# Fitting a nanobody to a helical site on protein-disulfide isomerase

How can a binder cover hydrophobic side chains while accommodating the acids and amides beside them? That is the problem posed by this mostly helical site on protein-disulfide isomerase from Brevundimonas. The binder is a nanobody, whose three variable loops are called CDR1, CDR2 and CDR3. Nothing here was tested at the bench; all structures and changes in binding are computed predictions.

Target sequence: MRVAGLATLTALAVLALGQPALAQQAVRPAPPPMAAPERVLAVDPADRTLGREDAPVTLTAYLSTVCSHCATWHEADFPEIKRRLIDTGQVRVVWRDLPTNPPELALAGAVLARCAAPEHYDDALGALFRGQATYLQSGNVDGWLISAATAAELPLDQAQACVSDDARYAEIETRARQASSLGVRSTPTLFLDGVVTSARTADEIEAAIAGQPRPAPPSAD

Starting nanobody: QVQLVESGGGVVQPGRSLRLSCAASGFTLLFYRVGWYRQAPGKQRELVASINPSEGFINYADSVKGRFTISRDNSKNTMYLQMNSLKPEDTAVYYCATQDPGNRNPDGYDHWGQGTQVTVSS

Backbone model:
């Protein structure tokens, strides 16, 4: 059960061909430049976030609801990040979707979570990660989505209508393609104020913040 | 595990009716598109009817429009195909199938029943 589907540019270097026509090779247009990270990573009113809007640091997290490393990170590391860095006003997190294989299930989870009211998005997302192994290994996709809707206080008739709306899937795919233009190819991928980081734990994120060359914002205490 | 079990097939005279049922177990149908397919001997499997989970959008093959009705009862976790005015050309094995949420491939259904035989004999 695999979905090939990575929209990796099959680099059509097909036409980096041959030297024989070297001088006469038709000029191919340069590939479009990658989108500027600032534009793609800019917080959009449609983003789901947690933490103060004016927090001095933005953590952007590209996750997939079917990614086991994302579930591990969200369950093992994120609670301390939330307690120490988000709840204290130092960091806001911006949740982004990058569907991984199998993309159909990744999209279904992402859509379900975004069906929740914004203040309940994190409840839905957490339930999707908590249930990921149990429900998806057994093929129980509906139980997985129901658990997230329930955690988010999303009535099941509304969840059903929302998950059935193809436009919501297309929207997530479009935004995921924008992330791919930055080179985001895997999950989890984290950015601190637009700079990609390998930091995962609260301690590592604090250290990464301290090492970045920017003015410290005023404390919000 | 995930299972779909069809019932209600049989042998009937032309012009009569049958109602097929498909009971799901191991999952609920809340978020699934449901389809009924049939395969006559020597023919490819073809879509007969489908119904989306929430909007009631229903699609029928031209050969069955006006005669067949697809429905679902989420409280019983069961879907149905009411087949009226049956014709000999409706003779086939009928399969129910579900398509997982997020699978938008119109030809890609993820779970299939074992099939139930419908024979319309003149």
């Amino acid at each position: 059960m695999r979905v090939a589907g990575l929209a990796t540019l099959t680099a059509l270097a097909v036409l980096a061909l041959g030297q024989p026509a070297l001088a006469q090779q038709a000029v191919r247009p340069a590939p479009p430049p990658m989108a500027a990270p600032e534009r793609v990573l800019a917080v959009d009113p449609a983003d789901r976030t947690l933490g103060r809007e004016d927090a001095p640091v933005t953590l952007t997290a590209y996750l997939s609801t079917v990614c086991s490393h994302c579930a591990t990170w969200h369950e093992a590391d994120f609670p301390e990040i939330k307690r120490r860095l988000i709840d204290t006003g130092q960091v806001r997190v911006v949740w982004r979707d990058l569907p991984t294989n199998p993309p159909e299930l990744a999209l279904a989870g992402a859509v379900l979570a975004r069906c929740a009211a914004p203040e309940h998005y994190d409840d839905a997302l957490g339930a999707l990660f908590r249930g990921q192994a149990t429900y998806l290994q057994s093929g129980n996709v509906d139980g997985w989505l129901i658990s997230a809707a329930t955690a988010a206080e999303l009535p099941l008739d509304q969840a059903q209508a929302c998950v059935s709306d193809d436009a919501r899937y297309a929207e997530i795919e479009t935004r995921a393609r924008q992330a791919s233009s930055l080179g985001v190819r895997s999950t989890p991928t984290l950015f601190l104020d637009g700079v990609v980081t390998s930091a995962r734990t609260a301690d590592e994120i604090e250290a990464a913040i301290a090492g970045q060359p920017r003015p410290a914002p005023p404390s919000a205490d | 595990q995930v299972q779909l079990v069809e019932s209600g097939g049989g042998v009937v005279q032309p012009g009569r009716s049958l109602r097929l049922s498909c009971a799901a177990s191991g999952f609920t149908l809340l978020f699934y598109r449901v389809g009924w397919y049939r395969q006559a001997p020597g023919k490819q499997r073809e879509l007969v009817a489908s119904i989306n989970p929430s909007e009631g959008f229903i699609n029928y093959a031209d050969s069955v429009k006006g005669r067949f009705t697809i429905s679902r009862d989420n409280s019983k976790n069961t879907m149905y195909l009411q087949m009226n005015s049956l014709k000999p050309e409706d003779t086939a094995v009928y399969y129910c199938a579900t398509q997982d949420p997020g699978n938008r491939n119109p030809d890609g259904y993820d779970h299939w029943g074992q099939g139930t035989q419908v024979t319309v004999s003149s």

Residues are numbered sequentially along each chain, not by an antibody scheme. At the start, CDR1 lies against target Asp142, Leu145 and Ile146, CDR2 meets target Gln160, and CDR3 reaches target Glu104, Tyr169 and Glu173. Each round mutates the parent, the best design so far, and is judged against it.

## Round 1: Asn103 to Ser and Gly108 to Asp

Problem: What happens when CDR3 takes both Asn103 to Ser and Gly108 to Asp?

Solution: Predicted affinity decreases, and the parent stays. Its Asn103 rests against target Glu104, while its Gly108 has no stable partner. The variant cannot be placed reliably on the target. Serine may be too short, or aspartate may restrict the loop, but the effects cannot be separated.

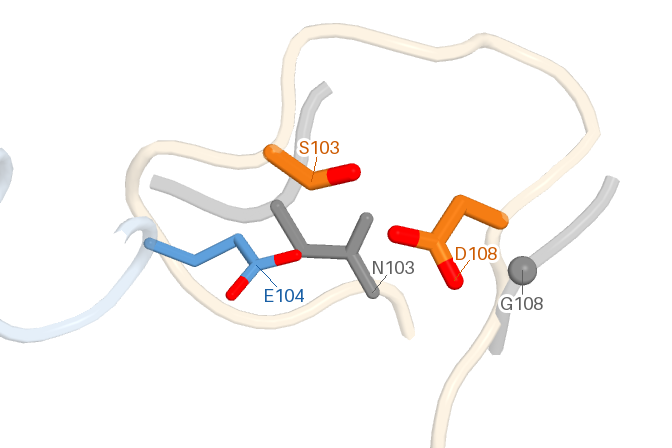
Asn103 to Ser and Gly108 to Asp, with old side chains in gray, new ones in orange and target Glu104 in blue. The close-ups each come from a single predicted structure, whose polar contacts are dashed; the discussion ignores those that don't recur across predictions.

## Round 2: Asn103 to Tyr

Problem: How does Asn103 to Tyr fare on its own?

Solution: This mutation is predicted to impair binding and is dropped. No dependable binding geometry emerges. The spot beside target Glu104 may suit a compact amide better than a bulky ring.

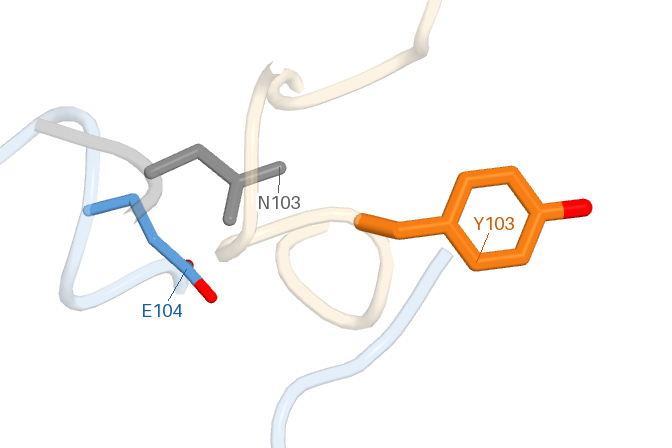
Asn103 to Tyr, overlaid on the parent's pose, with target Glu104.

## Round 3: Ser54 to Asp

Problem: What does Ser54 to Asp, which adds a negative charge to CDR2, do?

Solution: Predicted binding is stronger, and Asp54 is carried forward. Serine sat against target Gln160, whereas aspartate only grazes that residue and target Ser164. Such light contacts do not explain the gain.

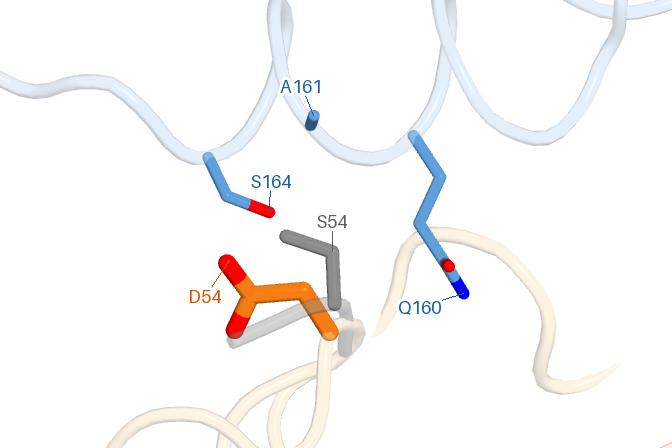
Ser54 to Asp, with target Gln160, Ala161 and Ser164.

## Round 4: Phe31 to His

Problem: Phe31 to His exchanges one ring for another in CDR1. What follows?

Solution: The modelled interface deteriorates sharply, so Phe31 stays. Its ring nestles among target Leu145, Ile146, Ala159 and Val163, flanked by Asp142 and Gln160. The histidine variant has no trustworthy placement, plausibly because its ring nitrogens are costly to bury among hydrocarbons.

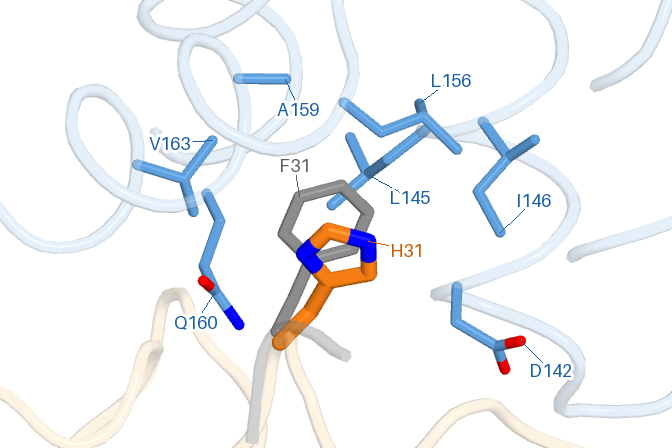
Phe31 to His, overlaid on the parent's pose, with target residues including Leu145, Ile146 and Val163.

## Round 5: Phe31 to Val

Problem: How does a smaller nonpolar residue, from Phe31 to Val, compare?

Solution: Predicted affinity decreases steeply, and the parent is kept. The variant's position on the target is uncertain. Valine is short and branches next to the backbone, so it probably cannot fill the hydrophobic patch that phenylalanine covers.

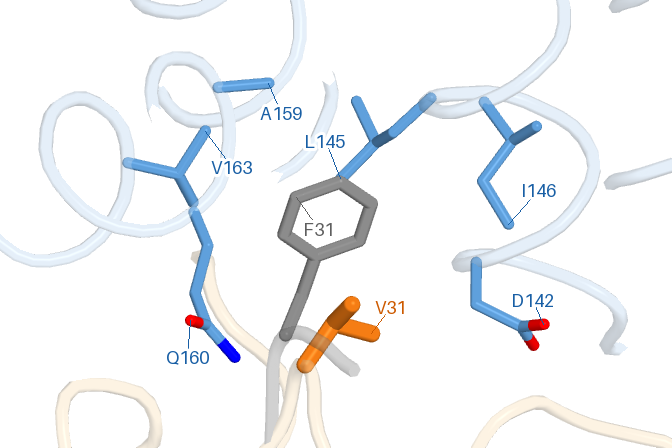
Phe31 to Val, overlaid on the parent's pose, with target residues including Leu145, Ala159 and Val163.

## Round 6: Pro53 to Ser and Gly102 to Ala

Problem: What comes of pairing Pro53 to Ser in CDR2 with Gly102 to Ala in CDR3?

Solution: The pair is predicted to diminish binding greatly and is discarded. In the parent, Pro53 lies against target Gln160 and shares a backbone hydrogen bond with it, while Gly102 brushes target Glu104, Ala108 and Tyr169. The variant gives no credible complex. Lost proline rigidity or crowding by alanine's methyl group could be responsible.

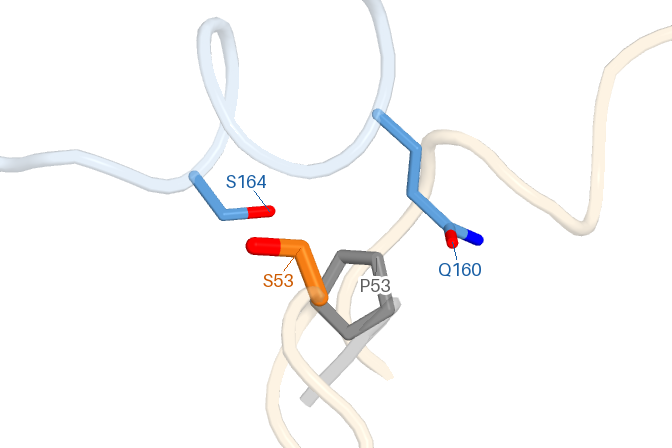
Pro53 to Ser, overlaid on the parent's pose, with target Gln160 and Ser164.

## Round 7: Gly56 to Ser

Problem: What is the effect of Gly56 to Ser in CDR2?

Solution: The modelled interface improves, and Ser56 joins the parent. Neither glycine nor serine keeps a contact with the target here, but nearby binder Asp54 now settles against target Gln160. The benefit may be indirect, with the less flexible serine shaping the loop.

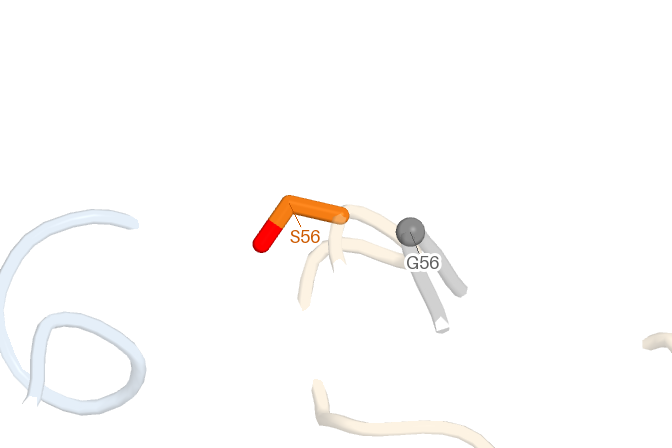
Gly56 to Ser, with no target residue near enough to draw.

## Round 8: Phe31 to Leu and Phe57 to Lys

Problem: How does the design respond to Phe31 to Leu in CDR1 together with Phe57 to Lys in CDR2?

Solution: The combination is predicted to boost binding, and both mutations are kept. Leu31 touches the same target residues as phenylalanine and adds a backbone hydrogen bond to target Asp142. Lys57 forms a salt bridge with target Asp166, where Phe57 had no lasting contact.

Elsewhere, binder Tyr32 gains a hydrogen bond to the backbone of target Asp142, Asp54 gains one to target Ser164, and Pro53 meets target Val163. Binder Thr28 loses its backbone hydrogen bond to target Asp142, and Pro101 leaves target Val141. Leucine seems to supply the reach valine lacks without histidine's polarity, but neither mutation can be credited alone.

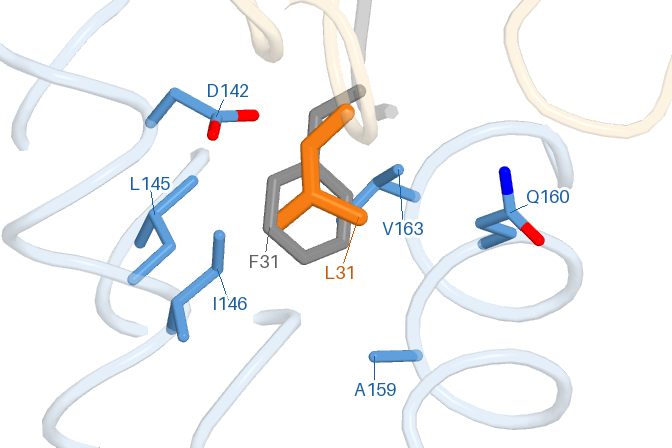
Phe31 to Leu, with target residues including Asp142, Leu145 and Ile146.

## Round 9: Arg104 to Asn

Problem: What does Arg104 to Asn do in the nanobody's CDR3?

Solution: Predicted binding is much weaker, so arginine remains. In the parent it leans on target Tyr169, and in the starting design it also formed a salt bridge with target Glu173. The variant's contacts cannot be assigned with confidence, but a short, neutral amide probably lacks the reach and charge that suit this acidic region.

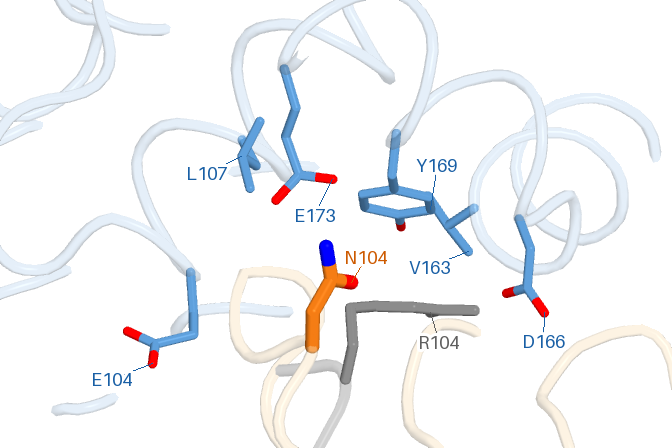
Arg104 to Asn, overlaid on the parent's pose, with target residues including Tyr169 and Glu173.

## Round 10: Pro53 to Gly and Asp54 to Ser

Problem: What results from the neighbouring CDR2 mutations Pro53 to Gly and Asp54 to Ser?

Solution: Together they are predicted to impair binding severely, and neither is kept. The parent's Pro53 touches target Gln160 and Val163, while Asp54 touches target Gln160, Ala161 and Ser164, hydrogen bonding to the last. No reliable arrangement emerges for the variant. Glycine may loosen the loop, and serine reverses round 3, though their shares of the loss are unknown.

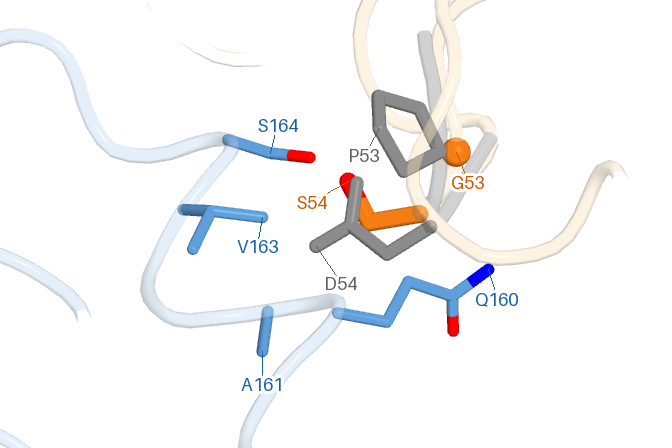
Pro53 to Gly and Asp54 to Ser, with target Gln160, Ala161, Val163 and Ser164.

## Round 11: Gly102 to Phe and Asn103 to Tyr

Problem: Gly102 to Phe and Asn103 to Tyr put aromatic rings side by side in CDR3. How do they fare?

Solution: The modelled interface deteriorates greatly, and the parent stands. Its Gly102 skims the target surface and its Asn103 meets target Glu104, whereas the variant has no well-defined placement. Tyrosine was already unfavorable in round 2, and phenylalanine may add crowding, although it is not tested alone.

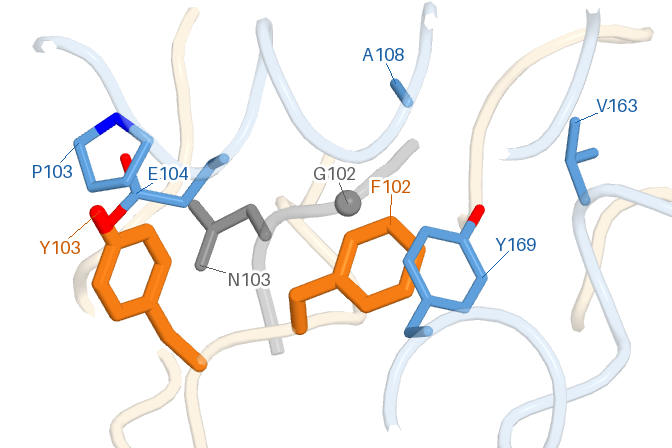
Gly102 to Phe and Asn103 to Tyr, overlaid on the parent's pose, with target residues including Glu104, Ala108 and Tyr169.

## Round 12: Pro53 to Leu

Problem: What happens with Pro53 to Leu as a single mutation?

Solution: Predicted affinity decreases sharply, so proline is retained. Its fit against target Gln160 and Val163 gives way to an uncertain complex. Since leucine is also nonpolar, proline's compact shape or constrained backbone is probably what matters.

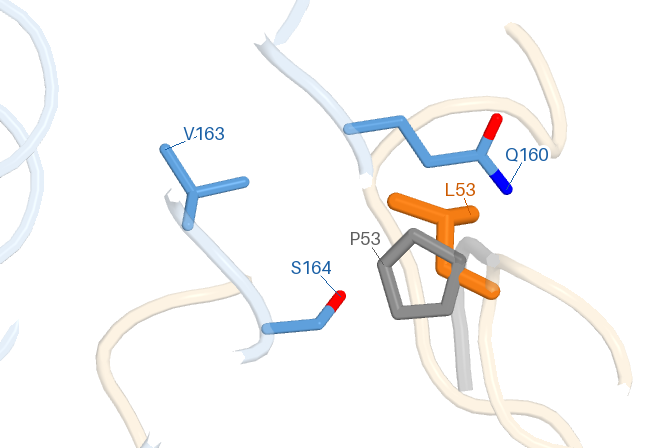
Pro53 to Leu, with target Gln160, Val163 and Ser164.

## Round 13: Pro53 to His

Problem: How does Pro53 to His, which introduces a polar ring, compare with the parent?

Solution: Predicted binding is far weaker, and histidine is set aside. It could in principle hydrogen bond to target Gln160, but no convincing bound structure appears. Like every other replacement tried here, it removes the ring that presumably holds the loop's backbone in shape.

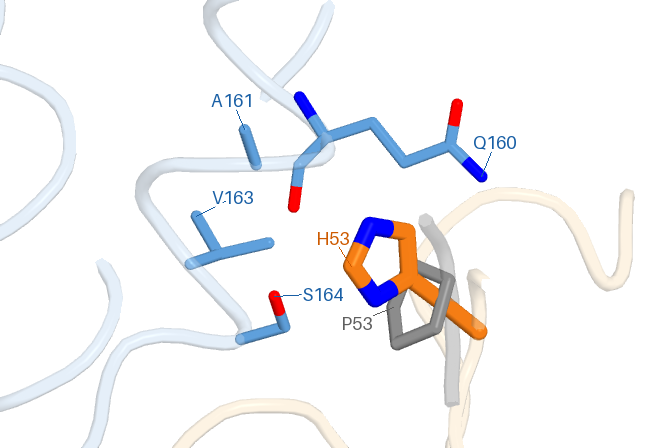
Pro53 to His, with target Gln160, Ala161, Val163 and Ser164.

## Round 14: Tyr32 to Met

Problem: What does Tyr32 to Met do in CDR1?

Solution: It is predicted to improve binding and is kept. Tyrosine lay against target Val141 and Asp142 and hydrogen bonded to their backbone, while methionine simply rests on Asp142. The contacts alone do not account for the gain, though a flexible side chain may let the surrounding loops seat more easily.

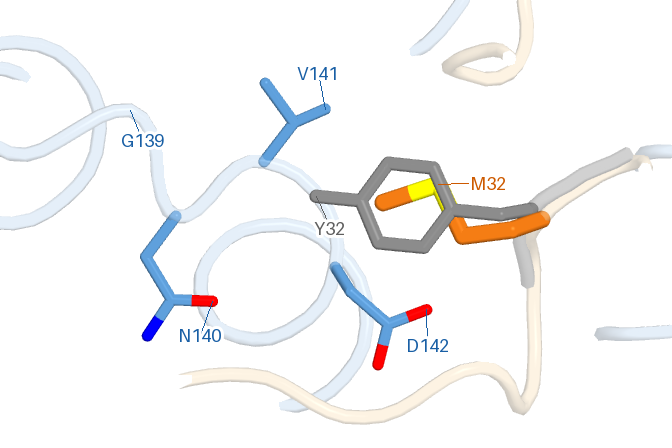
Tyr32 to Met, with target Gly139, Asn140, Val141 and Asp142.

## What this target wants from a binder

The best design of the series comes from round 14 and carries Phe31 to Leu, Tyr32 to Met, Ser54 to Asp, Gly56 to Ser and Phe57 to Lys. Its predicted binding is far stronger than that of the starting nanobody, and its interface is modelled with confidence.

Final nanobody: QVQLVESGGGVVQPGRSLRLSCAASGFTLLLMRVGWYRQAPGKQRELVASINPDESKINYADSVKGRFTISRDNSKNTMYLQMNSLKPEDTAVYYCATQDPGNRNPDGYDHWGQGTQVTVSS

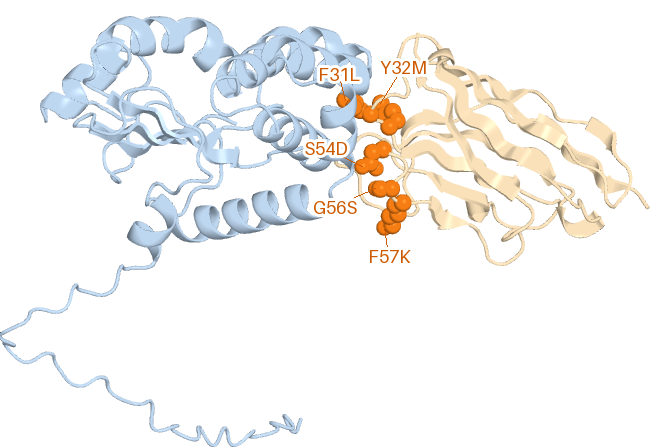
The whole final complex, with the target in pale blue, the binder in pale orange and side chains that differ from the start as orange spheres.

In CDR1, the predictions favor a nonpolar residue at position 31, such as leucine or phenylalanine, long enough to reach target Leu145, Ile146 and Val163. Methionine is preferred to tyrosine at 32. Binder Thr28 and Leu30, never varied, supply hydrogen bonds to target Asp142 and Gln160 respectively.

In CDR2, they favor proline at 53 and aspartate at 54, facing the target helix from Gln160 to Ser164, with serine at 56 as possible loop support. The case for Lys57 is less certain, since it is never tested alone and its salt bridge is not among the final contacts.

In CDR3, they favor keeping the long, positive Arg104 against target Tyr169 and Glu173, and the compact Asn103 beside target Glu104. Binder Gly102 is safest left alone, though it was only changed alongside other residues.

The changes to avoid in the binder, as far as these predictions go, are a polar or short residue at 31, loss of proline at 53, aromatic bulk at 103 and a short, neutral side chain at 104.